# Side-chain swaps in a nanobody against a Bacillales ribosomal protein

The target was a ribosomal protein eL8/eL30/eS12/Gadd45 domain-containing protein from Bacillales.

Target sequence: MDKLYQLLGLAARAGKLVSGEEQVLRAIRSGRAFLVLISQDAAKNAAKKIADKCTYYQVPLSQAGSRRQLGRAVGKGERVVVAVVDPGFSRLMRNRIRVTDGGD

Starting nanobody, numbered sequentially rather than by an antibody scheme: QVQLQESGGGLVQAGDSLRLSCTTSGSIINIETLGWFRQAPGEEREFGASINYKGEPPYADSVKGRFTISRDNAKNTVYLQMNSLKAEDTAVYYCAALTLIKGGKFTFERYWGQGTQVTVSS

All structures and binding outcomes here were computed, and none was measured in an experiment.

## Trial 1: Thr107→Leu

Thr107, in the binder's CDR3 loop, rested against target Ser62. Next to the incumbent (the best design so far), the leucine variant was predicted to bind about equally well and was not kept. Leu107 touched target Leu61 and Gln63 and formed a backbone hydrogen bond with Leu61, while binder Lys105 and Phe106 gained contacts along the same strand. These additions brought no clear advantage.

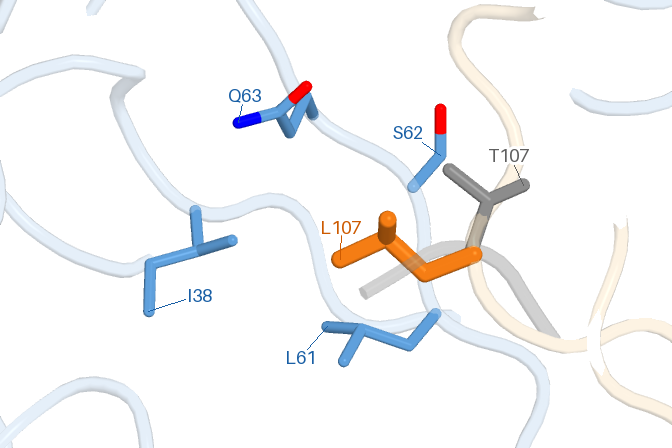
Thr107→Leu near target Leu61, Ser62 and Gln63, with the old side chain gray, the new one orange and target residues blue. These views use one predicted model apiece and draw its polar contacts as dashes; the discussion ignores those that don't recur across predictions.

## Trial 2: Gly35→Tyr

Gly35 of CDR1 only grazed target Gln58. With tyrosine in place, predicted binding was far weaker than for the incumbent. No reliable bound arrangement emerged, probably because a large ring could not fit where there had been no side chain.

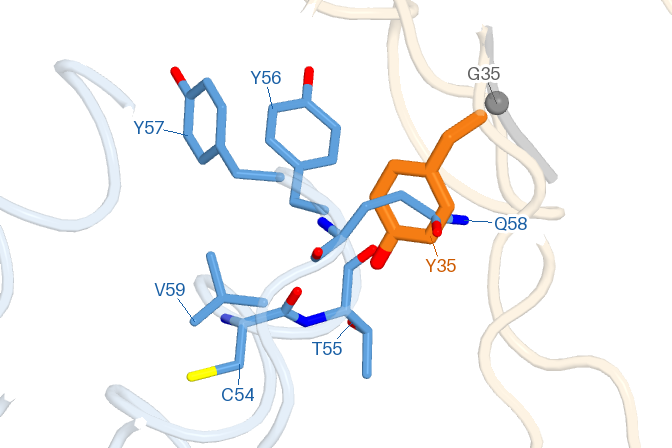
Gly35→Tyr laid onto the earlier design's pose, near target Tyr57 and Gln58.

## Trial 3: Leu98→Thr

Leu98 of CDR3 lay against target Thr55 and Gln58. Threonine was a large predicted regression, and the binder could not be placed with confidence. The shorter, more polar side chain may have failed to supply leucine's nonpolar packing.

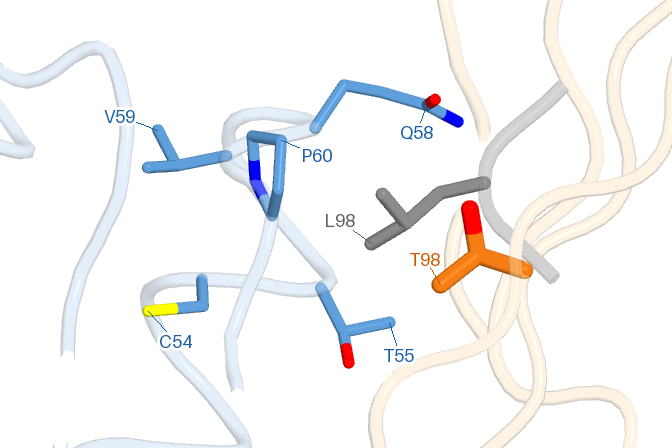
Leu98→Thr near target Thr55 and Gln58.

## Trial 4: Ser50→Asp

Ser50 of CDR2 hydrogen-bonded to the backbone of target Tyr56. Aspartate rendered the binder far less sticky in the prediction, leaving its position uncertain. A larger, charged group that normally cannot donate a hydrogen bond was probably a poor substitute for the small hydroxyl.

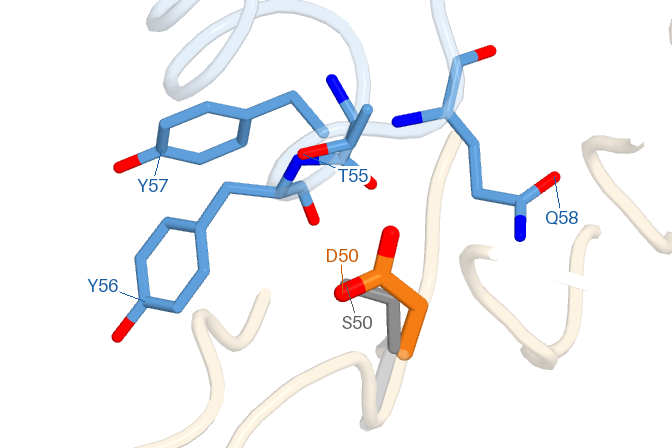
Ser50→Asp laid onto the earlier design's pose, near target Tyr56 and Tyr57.

## Trial 5: Arg110→Ser

Arg110 of CDR3 hydrogen-bonded to the backbone of target Gln58 and lay against Pro60, close to the like charge of target Arg94. The binder bearing serine was predicted to stick far worse than the incumbent and had no dependable pose. Any relief from repulsion was apparently outweighed by the loss of arginine's reach and bonding.

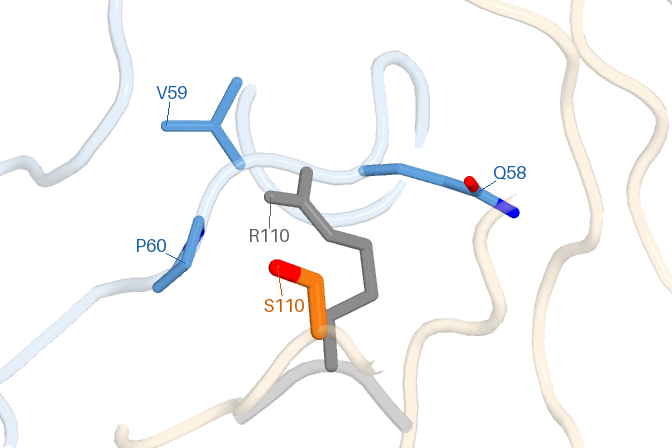
Arg110→Ser near target Gln58, Val59 and Pro60.

## Trial 6: Phe108→Leu

Phe108 of CDR3 covered target Ala51, Thr55 and Leu61, and its backbone hydrogen-bonded to that of Leu61. With leucine present, the binder's predicted hold loosened. Both Leu61 interactions survived, but those with Ala51 and Thr55 disappeared. The broad ring seemed necessary to span the target's helix and strand.

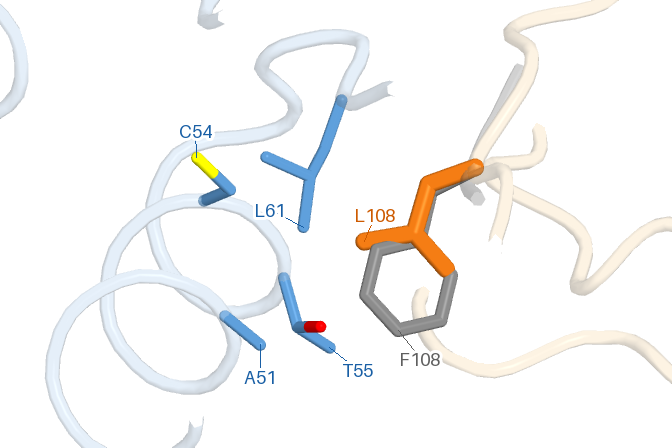
Phe108→Leu near target Ala51, Thr55 and Leu61.

## Trial 7: Ser50→Met

This swap returned to the binder serine that bonded to the backbone of target Tyr56. Next to the incumbent, the methionine variant was predicted to bind far worse, with no convincing placement. Methionine and aspartate differ in charge, but both are bulkier than serine and lack its hydroxyl, suggesting that size and hydrogen bonding mattered here.

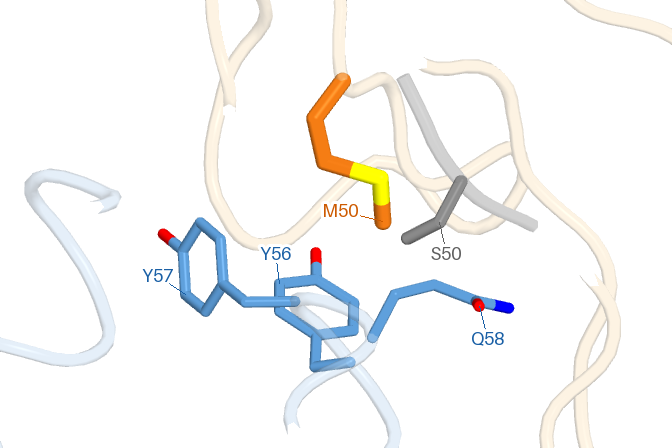
Ser50→Met laid onto the earlier design's pose, near target Tyr56 and Tyr57.

## Trial 8: Leu98→Gln

Binder Leu98, still against target Thr55 and Gln58, was replaced by an amide side chain. With glutamine in place, computed binding was far weaker, and no trustworthy complex formed. Since glutamine has ample length, this result and threonine's together pointed to a need for leucine's shape and nonpolar surface.

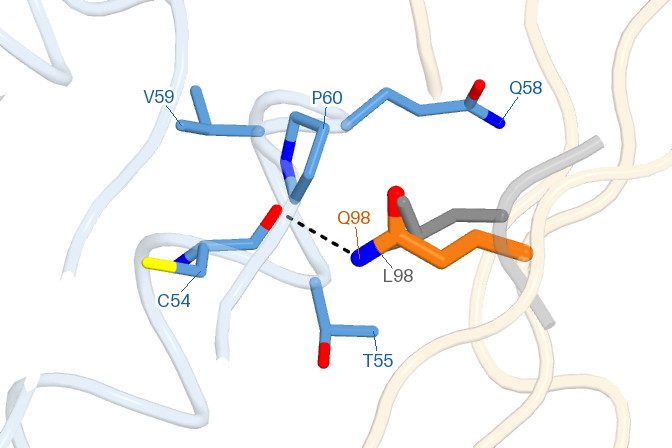
Leu98→Gln near target Thr55 and Gln58.

## Trial 9: Thr33→Ser

Thr33 of CDR1 touched target Thr55, hydrogen-bonded to its backbone, and bonded to target Gln58 through both backbone and side chain. Serine was a predicted improvement, and this variant became the incumbent. Ser33 kept the hydrogen bonds but lost the packing against Thr55. The contacts alone did not explain the gain, though removing a methyl group may have eased a tight fit.

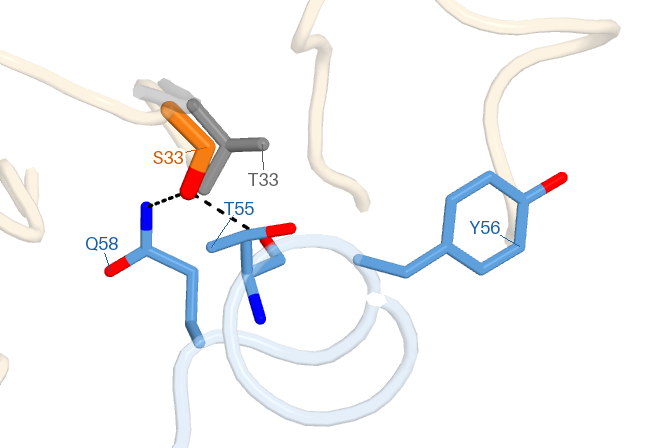
Thr33→Ser near target Thr55, Tyr56 and Gln58.

## Trial 10: Ser33→Tyr

The binder's new Ser33 held target Thr55 and Gln58 by hydrogen bonds. Tyrosine made the binder far less sticky in the model, with no well-defined pose. It also carries a hydroxyl, but at the far end of a ring that was probably too bulky for this site.

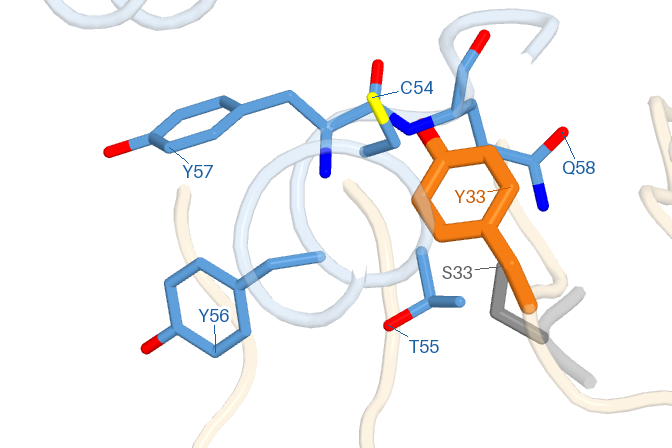
Ser33→Tyr laid onto the earlier design's pose, near target Thr55 and Gln58.

## Trial 11: Phe106→Tyr

In the incumbent, Phe106 of CDR3 touched target Ala51 and Gln63. The binder bearing tyrosine was predicted to stick better, and the swap was carried forward alongside Ser33. Tyr106 retained both contacts and also reached target Ala47 and Leu61. The slightly longer aromatic side chain appeared to cover the helix and strand more fully.

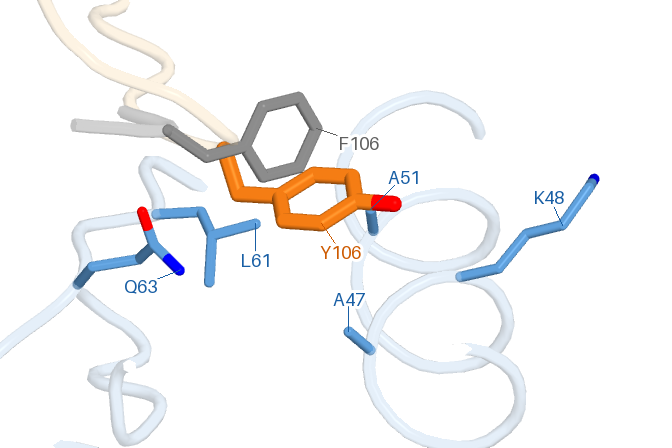
Phe106→Tyr near target Ala47, Ala51, Leu61 and Gln63.

## Trial 12: Gly104→Tyr

Gly104 of CDR3 had no consistent contact with the target. With tyrosine present, the predicted hold stayed about the same, so glycine remained. Tyr104 touched target Asp101, and binder Lys54 gained a salt bridge with target Asp52. The position accommodated a ring, perhaps because it lay at the rim, where extra contact was worth little.

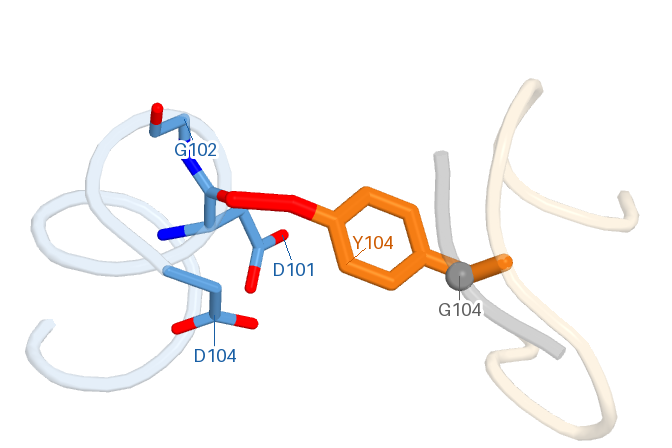
Gly104→Tyr near target Asp101, Gly102 and Asp104.

## Trial 13: Tyr106→His

Binder Tyr106 spanned target Ala47, Ala51, Leu61 and Gln63. Next to the incumbent, the histidine variant was predicted to bind worse. His106 touched only Ala51, suggesting that its smaller, more polar ring could not cover this largely nonpolar patch.

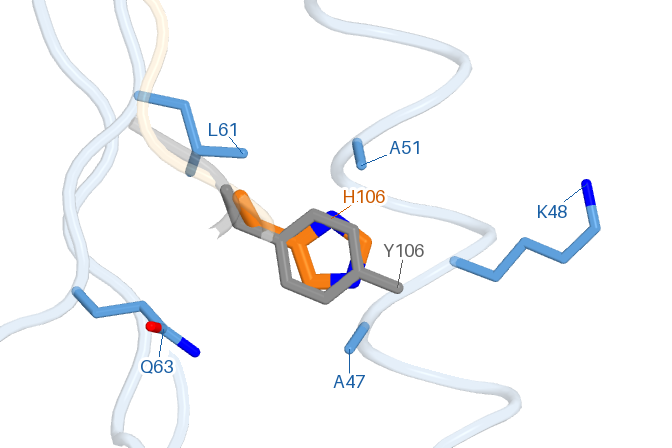
Tyr106→His near target Ala47, Ala51, Leu61 and Gln63.

## Trial 14: Arg110→Tyr

Binder Arg110 still bonded to the backbone of target Gln58 and rested on Pro60, near Arg94. With tyrosine in place, modelled binding was far weaker, and no credible pose was found. A large side chain with a hydrogen-bond donor was not enough, possibly because the rigid ring could not reproduce arginine's geometry.

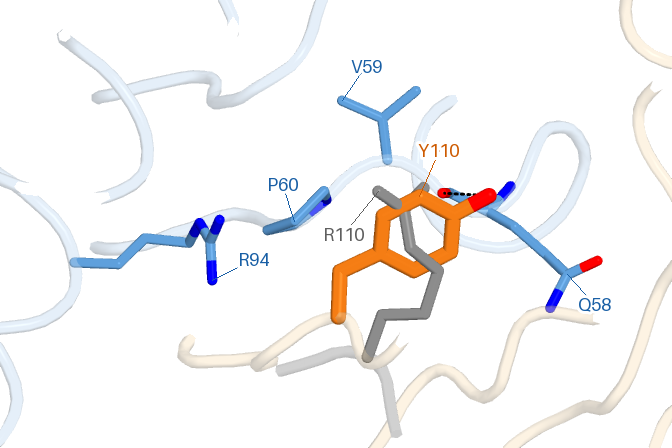
Arg110→Tyr near target Gln58, Pro60 and Arg94.

## Trial 15: Pro58→Asn

Pro58 of the binder's CDR2 sat against target Tyr56 and Tyr57. Asparagine was a predicted improvement and joined Ser33 and Tyr106 in the incumbent. Asn58 kept both contacts and added a hydrogen bond to the Tyr56 backbone, a likely source of the gain.

Elsewhere in the binder, Glu56 formed a side-chain hydrogen bond to target Tyr56, Lys102 reached target Asp101, and Ser33 came against target Thr55 as Glu32 left it. These shifts may also have contributed.

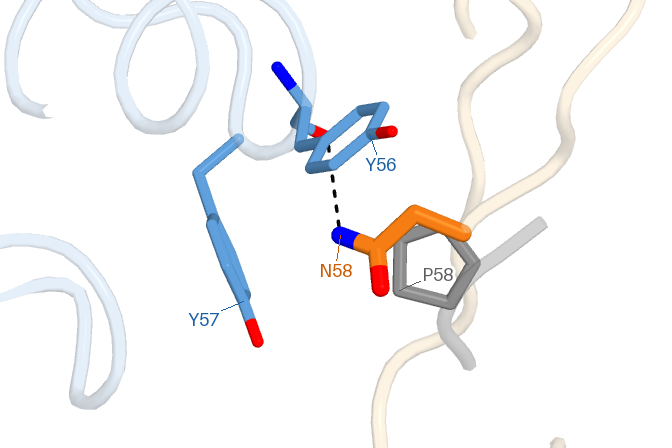
Pro58→Asn near target Tyr56 and Tyr57.

## Trial 16: Arg110→Lys

Binder Arg110 now lay against target Gln58 and Pro60, still bonded to the Gln58 backbone and close to Arg94. Lysine rendered the binder far less sticky in the prediction and was not kept. Lys110 preserved the bond and the packing and no longer sat close to Arg94, while binder Tyr106 lost a contact with target Lys48. These small differences did not explain so large a drop. Together with the serine and tyrosine results, the loss suggested a need for arginine's flat guanidinium group, beyond charge or length alone.

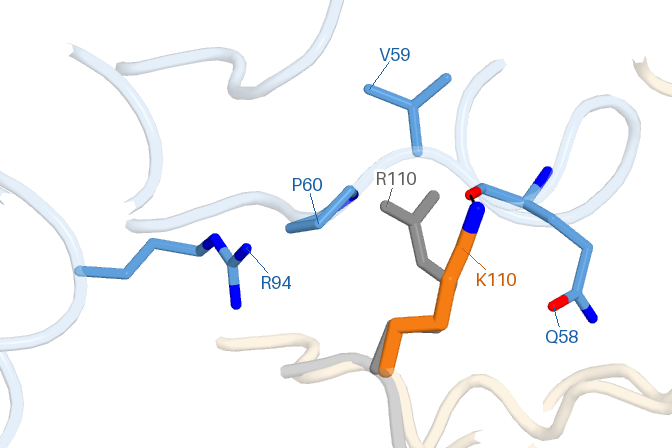
Arg110→Lys near target Gln58, Pro60 and Arg94.

## The resulting design

The best design carried Thr33→Ser + Pro58→Asn + Phe106→Tyr. It was predicted to bind far better than the starting nanobody, with a confidently modelled interface.

Final sequence: QVQLQESGGGLVQAGDSLRLSCTTSGSIINIESLGWFRQAPGEEREFGASINYKGEPNYADSVKGRFTISRDNAKNTVYLQMNSLKAEDTAVYYCAALTLIKGGKYTFERYWGQGTQVTVSS

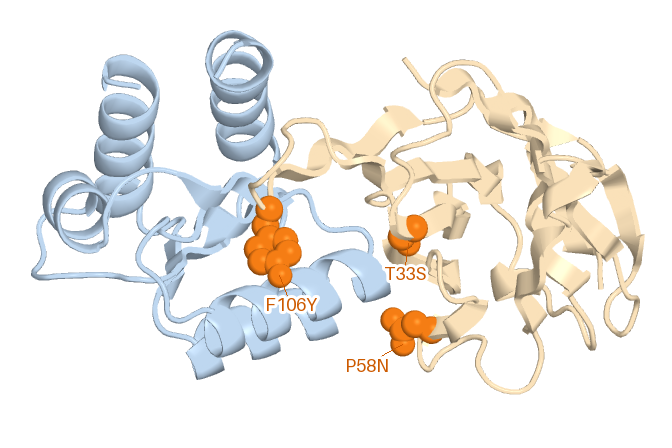
The whole final complex, with the target pale blue, the binder pale orange and the side chains that differ from the start as orange spheres.

## What the target wanted from a binder

Around target Thr55 to Gln58, the predictions favored compact hydrogen-bonding side chains at binder positions 33 (serine), 50 (serine) and 58 (asparagine), with nonpolar leucine at 98 and glycine retained at 35. Across the helix bearing target Ala47 and Ala51 and the strand from Leu61 to Gln63, they favored broad aromatic rings: tyrosine at binder position 106 and phenylalanine at 108. At 110, they favored arginine over every alternative tried, despite the nearby target Arg94.

Binder Phe37 and Phe47 packed against target Gln58 and Tyr57, respectively, and binder Glu109 formed salt bridges with target Arg94 and Arg98, but these positions were never varied.

The predictions argued against bulk at binder positions 33, 35 and 50, polar replacements at 98, and smaller side chains at 106 and 108. Larger residues at 104 and 107 were tolerated, but their new contacts brought no predicted benefit.